# Designing a minibinder against phosphohistidine phosphatase SixA

The target is phosphohistidine phosphatase SixA from an unclassified Elusimicrobiota bacterium.

Target sequence: MHQNRQNARHGPDQGYDLVFLRHGHALSTGEAGVLRDCDRPLSERGAAQARKTAIRLKQAGFLPELIIASPFSRAATTADIAAEIFPGARRLGSAALSDGDAAGVLKLLAGAALRPGAGLLLVGHQPLLGFLAGRVMIREAFPLAPAGFVRINTNSDGFAPDPAATLTEFYTPAGNIF

Starting binder: FEELLRYIKDDDVRREAESMYERARGTPAGRRYLKYMYYTYYIDSDGDLSKVDDDDVRMFVRFYERLN

Backbone model:
Amino acid sequence: MHQNRQNARHGPDQGYDLVFLRHGHALSTGEAGVLRDCDRPLSERGAAQARKTAIRLKQAGFLPELIIASPFSRAATTADIAAEIFPGARRLGSAALSDGDAAGVLKLLAGAALRPGAGLLLVGHQPLLGFLAGRVMIREAFPLAPAGFVRINTNSDGFAPDPAATLTEFYTPAGNIF
Amino acid sequence: FEELLRYIKDDDVRREAESMYERARGTPAGRRYLKYMYYTYYIDSDGDLSKVDDDDVRMFVRFYERLN
Repeated sequence: MHQNRQNARHGPDQGYDLVFLRHGHALSTGEAGVLRDCDRPLSERGAAQARKTAIRLKQAGFLPELIIASPFSRAATTADIAAEIFPGARRLGSAALSDGDAAGVLKLLAGAALRPGAGLLLVGHQPLLGFLAGRVMIREAFPLAPAGFVRINTNSDGFAPDPAATLTEFYTPAGNIF
Repeated sequence: FEELLRYIKDDDVRREAESMYERARGTPAGRRYLKYMYYTYYIDSDGDLSKVDDDDVRMFVRFYERLN
């Protein structure tokens, strides 16, 4: 229990710096002329939202070592935009994010070998992302908007519920980017 | 929530969502999930639920099934 308190050696962040980022606004299949949900692209508004959100995270001092994204076009493109802002981050894709597979995401995170205090950016979909953020914080799921995020500091390397986790920011983009 | 059901265009998605609604409304945890779903779509649509994509609805319904 107290090993986290006994690890009081830390900078301004005590543990992992997690961002649960929902992809930006996407066109419907009909609007885009595509047949499959996974091929729905970001709208022009969605891409602008994603860029503004990534810049906001950078300006707030977020520095991810790893970006993990759903393979769905709208999430992958959101992650590509974020990677332009965070070019040093490693990149992974995981269908667990598109499938709503909470256990699969947790298993992937446990296997990622993140350094203590690492930043991590997850890019995916509701309802899974808001649910996972709520689980870590031991509270109700966060109603994430497109290109919205929850940023959490947690000492739990398995991203299990953490009574000591802190909410750094819950961000909801305005309807228009500016 | 029932307003959202009327805007679902795909019959299979609507049927799945209706089934989820009937199961969820009967428990406190289920009602919290319905609120979570409603608020997410209210935000997505800027309050115009007719703009909600059926595939987004399906994602919420199937996640409920995984939880239960």

All structures and binding outcomes here come from computation, and none has been measured.

## 1. Position 60

The first mutant changes phenylalanine 60 to tyrosine and is predicted to bind more weakly than the starting design, which remains the baseline. Either ring sits on binder helix 4 against the target's Gln126 and Pro127, so the contacts don't explain the loss. The added hydroxyl may pay for shedding water without finding a hydrogen-bond partner.

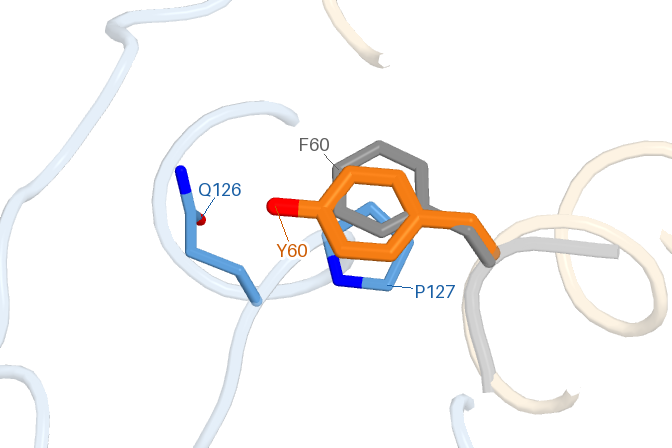
Phenylalanine 60 to tyrosine beside target Gln126 and Pro127, with the old side chain gray, the new one orange and target residues blue. In every panel, a dashed line is a polar contact in that particular model; the text goes by what most predictions agree on, which may be fewer bonds.

## 2. Positions 44, 56, 60 and 66

With aspartate 44 to glutamate, aspartate 56 to tyrosine, phenylalanine 60 to lysine and arginine 66 to tyrosine, the modelled complex is far looser than the baseline's.

The mutant cannot be placed reliably, so only the old contacts are informative. Asp44 and Asp56 form salt bridges with the target's Arg22 and Arg40, Phe60 covers its Pro127, and Arg66 touches its Gly100. Removing a charge pair while putting lysine on a hydrophobic contact could be costly, but no substitution is isolated.

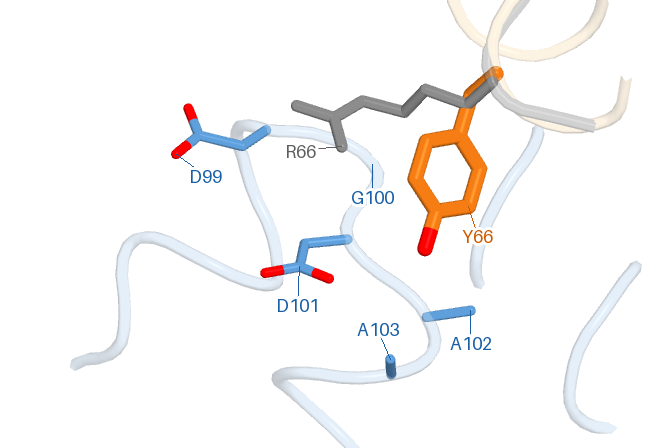
Arginine 66 to tyrosine, overlaid on the earlier pose, near target Asp99, Gly100 and Asp101.

## 3. Positions 46 and 60

Aspartate 46 to glutamate plus phenylalanine 60 to tryptophan is an improvement in predicted binding, and both enter the baseline.

Asp46, in a binder loop, only grazes the target's Arg45, whereas the longer glutamate reaches it to form a salt bridge. Trp60 keeps the contacts with target Gln126 and Pro127 while offering a broader ring. Either could account for the gain.

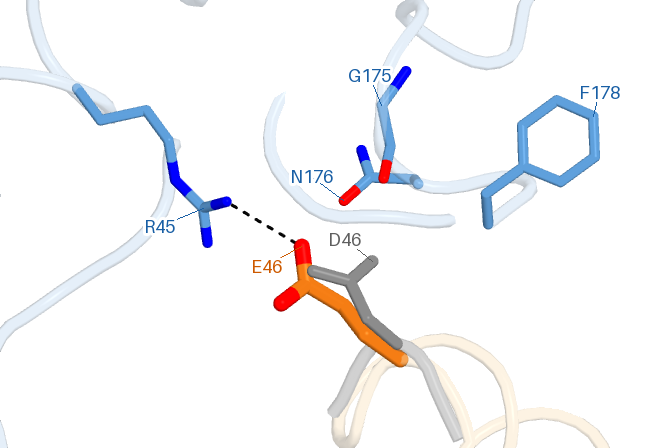
Aspartate 46 to glutamate with target Arg45, Asn176 and Phe178.

## 4. Position 54

With aspartate 54 to serine, the computed complex strengthens, and the serine is carried forward. Neither residue makes lasting contact with the target, so any explanation is indirect. Position 54 lies in a run of aspartates at the start of binder helix 4, and thinning that charge might ease local repulsion.

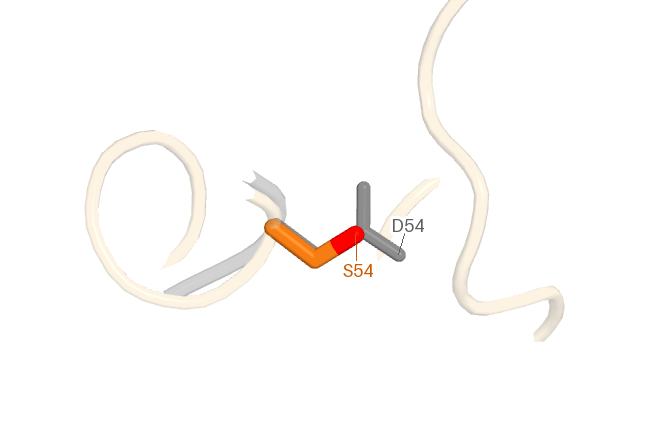
Aspartate 54 to serine, with no target residue near enough to show.

## 5. Positions 1, 19, 36 and 42

After phenylalanine 1 to methionine, serine 19 to glutamate, tyrosine 36 to phenylalanine and tyrosine 42 to arginine, the binder is expected to hold the target more tightly. This becomes the baseline.

Positions 1 and 19 are away from the interface. On helix 3, Phe36 gives up the tyrosine's hydrogen bonds to target Gln126 and the backbone of Pro127 and Phe131. It still nestles among the target's Gln126, Pro127, Gly130, Ala141, Phe142 and Pro143, suggesting that the ring matters more than the hydroxyl. Position 42 trades target Ile177 for Phe178. The gain belongs to the set as a whole.

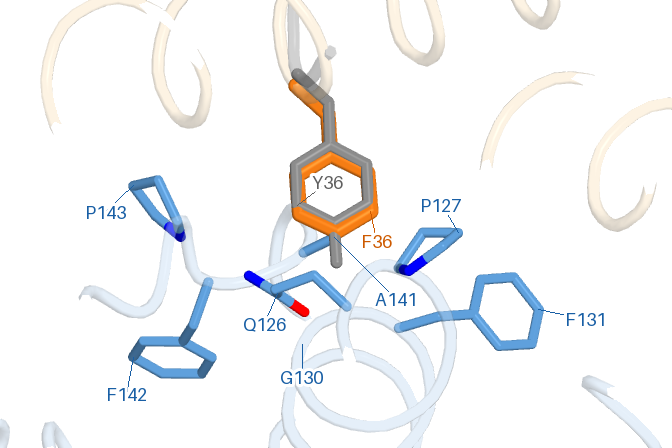
Tyrosine 36 to phenylalanine among target Gln126, Pro127, Gly130, Phe131 and Ala141 to Pro143.

## 6. Position 32

The arginine 32 to alanine mutant is predicted to bind much more weakly and is dropped. That is surprising, since either residue on helix 3 only brushes the target's Glu140.

Contacts vanish elsewhere, however: binder Ile43 with target Asn176, binder Asp53 with target Arg40, and binder Met59 with target Phe72. The arginine may help position the whole binder, perhaps through attraction to Glu140.

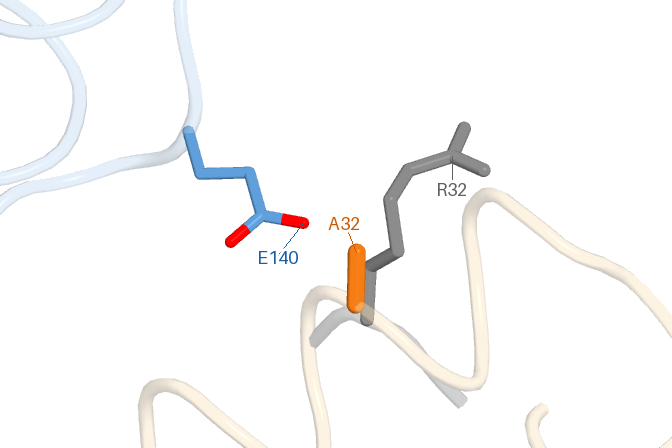
Arginine 32 to alanine beside target Glu140.

## 7. Positions 5, 39, 41 and 45

Combining leucine 5 to isoleucine, tyrosine 39 to alanine, tyrosine 41 to phenylalanine and serine 45 to threonine likely gives a tighter complex in the model. All are kept.

Only position 39, on helix 3, meets the target. The tyrosine hardly reaches its Pro143, while alanine sits against it. A small side chain may let the helix settle closer, though the other substitutions could contribute through the binder's fold.

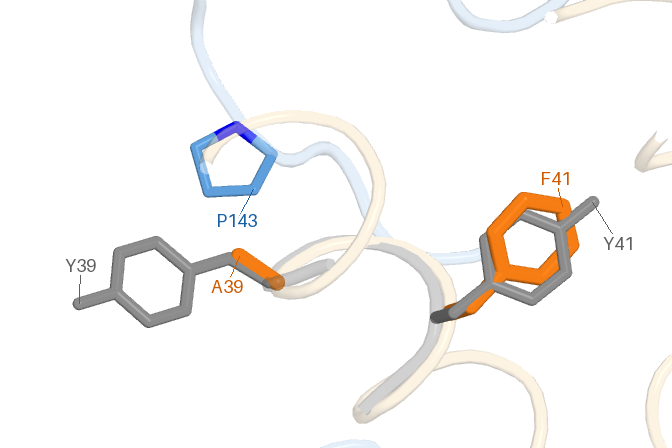
Tyrosine 39 to alanine and tyrosine 41 to phenylalanine, with target Pro143.

## 8. Positions 39, 53, 55 and 60

Alanine 39 to valine, aspartate 53 to tyrosine, aspartate 55 to tyrosine and tryptophan 60 to phenylalanine together are a step backward in predicted binding, so the baseline stands.

Tyr53 still touches the target's Arg40 but cannot keep the salt bridge. Tyr55 removes a repulsion with target Asp37, and Val39 and Phe60 retain their partners. Elsewhere, binder Phe36, Ile43 and Met59 lose target Gly130, Asn176 and Phe72, respectively, hinting at a poorer overall fit.

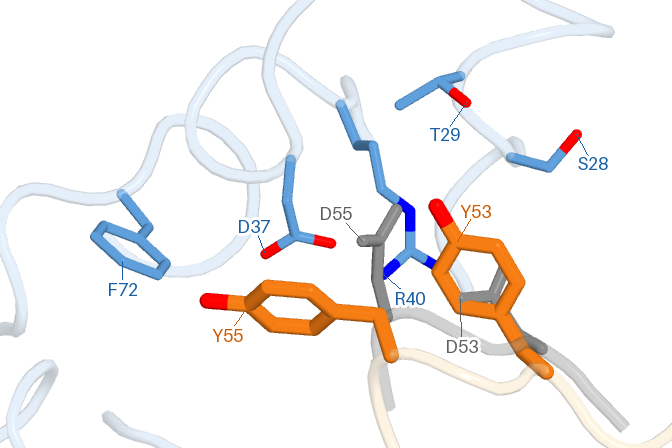
Aspartate 53 to tyrosine and aspartate 55 to tyrosine near target Asp37, Arg40 and Phe72.

## 9. Position 43

With isoleucine 43 to tryptophan, the modelled complex weakens, and isoleucine stays.

Ile43, on helix 3, fits against the target's Pro143, Ala145 and Asn176. Tryptophan hydrogen-bonds to the Pro143 backbone and extends to target Thr172, Ile177 and Phe178. Wider contact does not help here, possibly because the bulky ring replaces snug packing on the proline with reliance on the target's tail, which may be flexible.

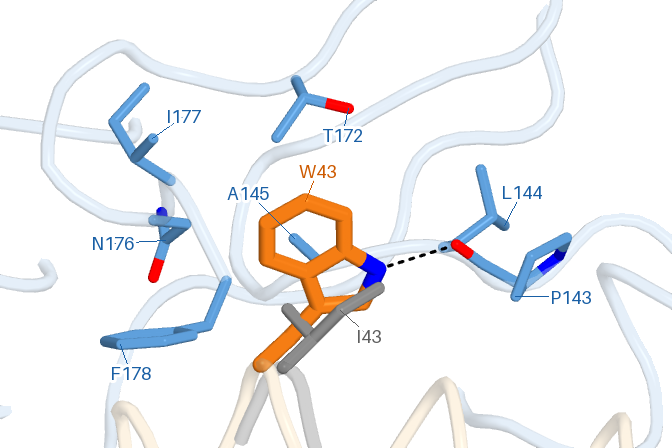
Isoleucine 43 to tryptophan among target Pro143, Ala145, Thr172 and Asn176 to Phe178.

## 10. Positions 33 and 36

After tyrosine 33 to glutamate and phenylalanine 36 to tryptophan, the binder's predicted hold is looser than the baseline's, and neither is kept.

Glu33 loses a faint touch on the target's Pro127. Trp36 reaches target Phe131 and hydrogen-bonds to the Phe142 backbone but leaves Gln126. Binder Arg32, Ile43 and Trp60 also lose contacts, although Arg66 gains a hydrogen bond to the target's Gly100 backbone. The larger ring may shift the binder, but the glutamate could share the blame.

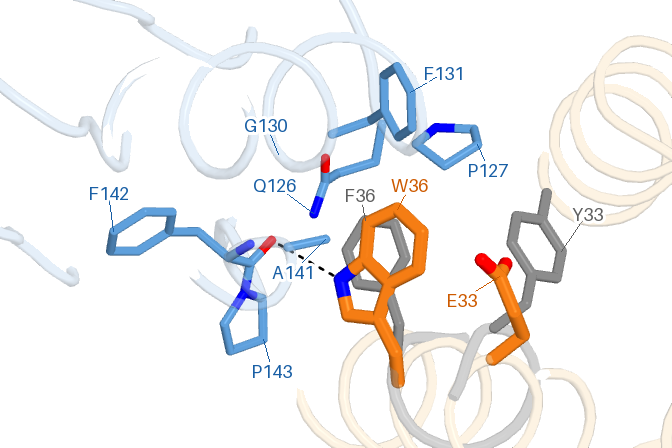
Phenylalanine 36 to tryptophan and tyrosine 33 to glutamate near target Gln126, Pro127, Phe131 and Phe142.

## 11. Positions 35, 36, 46 and 59

The mutant carrying lysine 35 to isoleucine, phenylalanine 36 to asparagine, glutamate 46 to aspartate and methionine 59 to glutamine binds far more weakly by prediction and is discarded.

Small, polar Asn36 keeps only target Pro143 from the ring's pocket, a plausible main cause. Gln59 swaps packing on target Phe72 and His125 for a hydrogen bond to the Ser98 backbone, and Ile35 loses a marginal contact with target Glu140. Asp46 still pairs with target Arg45, and binder Arg32 now pairs with Glu140, but these do not compensate.

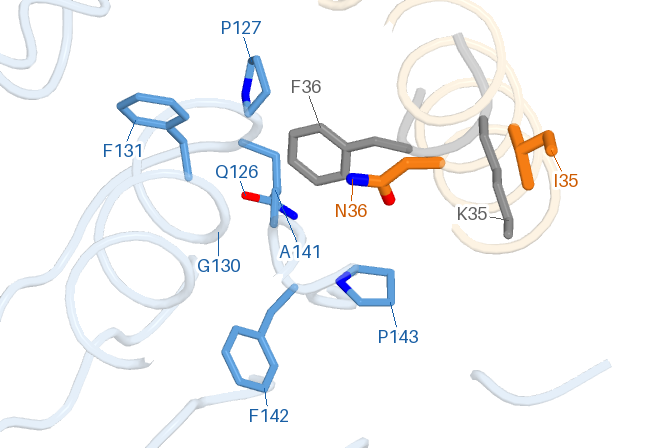
Phenylalanine 36 to asparagine and lysine 35 to isoleucine near target Pro127, Phe142 and Pro143.

## 12. Positions 36, 43, 55 and 60

Phenylalanine 36 to asparagine, isoleucine 43 to asparagine, aspartate 55 to asparagine and tryptophan 60 to serine give a complex predicted to be looser. The baseline is unchanged.

Asn36 again largely vacates the pocket, and Ser60 keeps target Pro127 but loses Gln126. Asn43 leaves target Pro143 and Ala145 to hydrogen-bond with Asn176 and the Ile177 backbone, while Asn55 stays beside target Asp37 without its charge. The new polar contacts apparently cannot replace the hydrophobic packing.

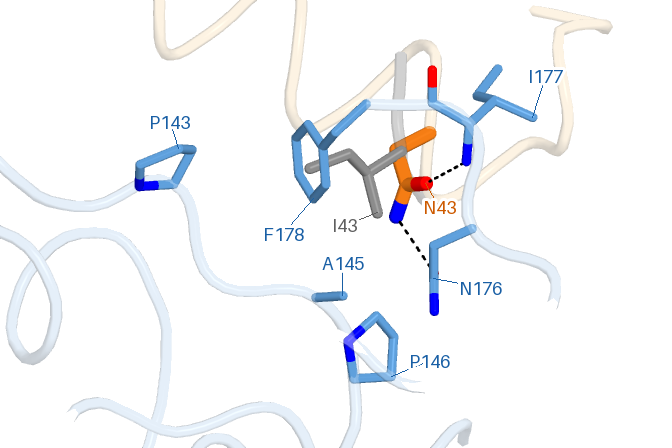
Isoleucine 43 to asparagine with target Pro143, Ala145, Asn176 and Ile177.

## 13. Positions 42 and 55

Arginine 42 to glutamine with aspartate 55 to asparagine is neither a gain nor a loss in predicted binding, and is not adopted. Gln42 has less contact with the target's Phe178, while Asn55 relieves the repulsion with its Asp37. Either both effects are minor or they cancel.

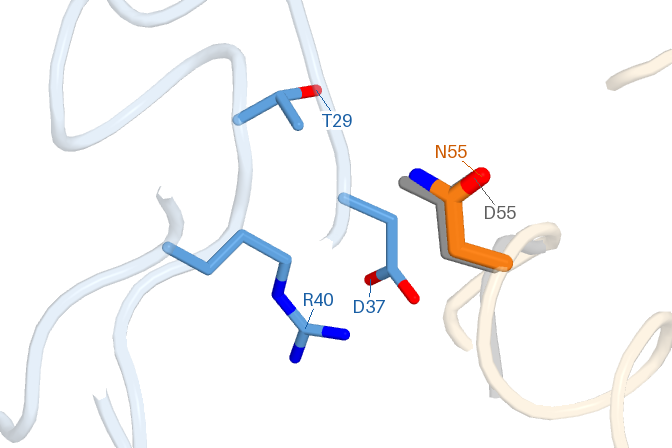
Aspartate 55 to asparagine beside target Thr29, Asp37 and Arg40.

## 14. Position 46

With glutamate 46 to alanine, the computed complex stays about as strong, and the baseline keeps glutamate.

Alanine gives up the salt bridge to the target's Arg45 and touches its Phe178 instead, while binder Ile43 loses target Asn176. The bridge therefore looks replaceable. This hints that Trp60 mattered more in mutant 3, without proving it.

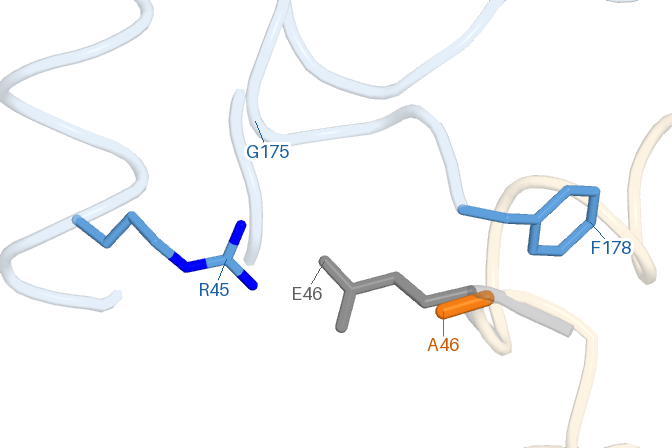
Glutamate 46 to alanine near target Arg45 and Phe178.

## 15. Positions 46, 53, 55 and 60

After glutamate 46 to glutamine, aspartate 53 to tryptophan, aspartate 55 to lysine and tryptophan 60 to asparagine, the predicted hold is much looser, and none is retained.

The salt bridges from positions 46 and 53 disappear, though Trp53 lies against target Ser28 and Arg40. Lys55 does not pair with target Asp37, and Asn60 keeps only target Pro127. Since position 46 tolerates alanine, the other changes are likelier causes.

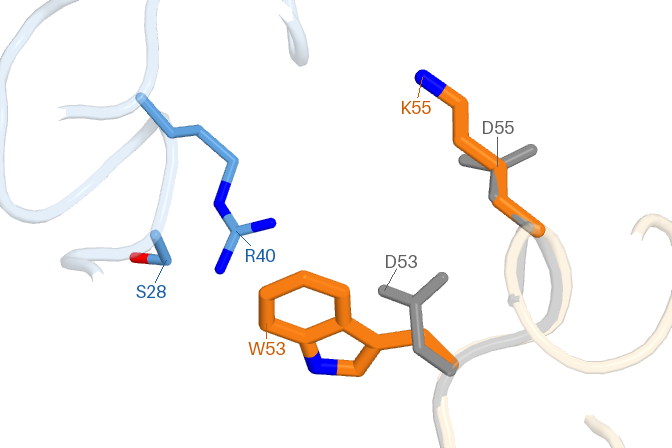
Aspartate 55 to lysine and aspartate 53 to tryptophan near target Ser28 and Arg40, with the old binder overlaid on the new pose.

## 16. Positions 36, 44, 46 and 63

The mutant with phenylalanine 36 to arginine, aspartate 44 to threonine, glutamate 46 to lysine and phenylalanine 63 to isoleucine is predicted to bind far more weakly and is rejected.

No trustworthy pose emerges. In the baseline arrangement, Arg36 would put charge in a largely hydrophobic pocket, Thr44 would forfeit the salt bridge to target Arg22, and Lys46 would face target Arg45. Ile63 would remove a ring resting on target Gly100, Pro127, Leu128 and Phe131. Their effects cannot be separated.

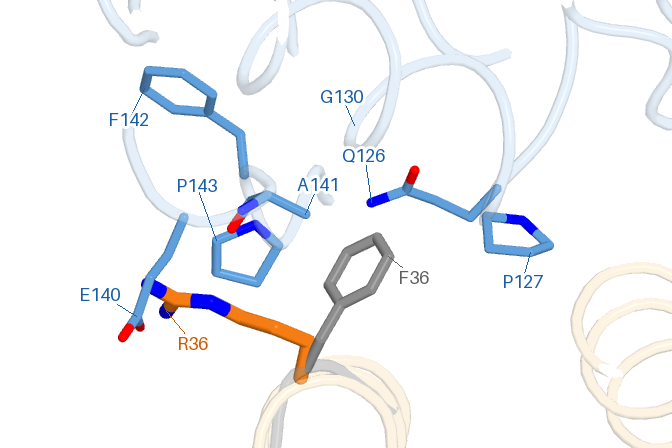
Phenylalanine 36 to arginine, overlaid on the earlier pose, among target Pro127, Gly130 and Glu140 to Pro143.

## What this target wants

The best design is mutant 7, which accumulates the substitutions from mutants 3, 4, 5 and 7. It is predicted to bind far better than the start, with a confidently modelled interface.

Final sequence: MEELIRYIKDDDVRREAEEMYERARGTPAGRRYLKFMYATFRIDTEGDLSKVDSDDVRMWVRFYERLN

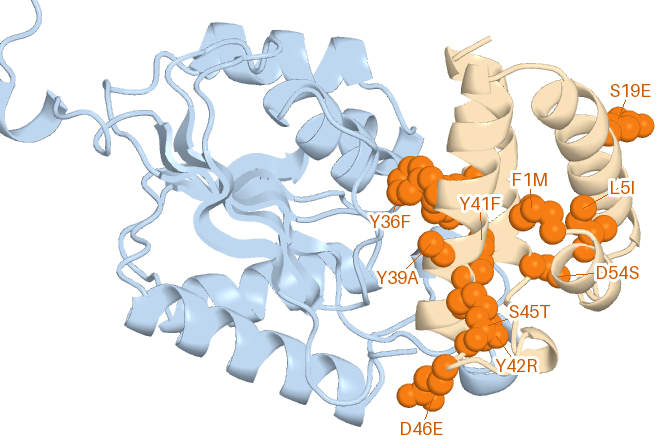
The final complex, with the target pale blue, the binder pale orange and side chains that differ from the start as orange spheres.

The predictions favor hydrophobic packing from binder helices 3 and 4 onto the target's Gln126 to Phe131 and Ala141 to Ala145 stretches. On the binder, that means phenylalanine at 36, tryptophan at 60, a small residue at 39 and isoleucine at 43. Met59, Phe63 and Leu67 complete this face, though none is tested alone.

Around it, the favored design keeps Arg32 near target Glu140, Asp44 against target Arg22, and Asp53 and Asp56 against target Arg40. Of these, only Arg32 is tested alone, and alanine there is very costly. The predictions also prefer serine to aspartate at binder position 54, while 46 accepts glutamate or alanine.

The models argue against tyrosine at 60 and tryptophan at 43. More tentatively, they disfavor combinations that put small polar or charged residues at 36 or 60, or that strip away the acids facing the target's Arg22 and Arg40.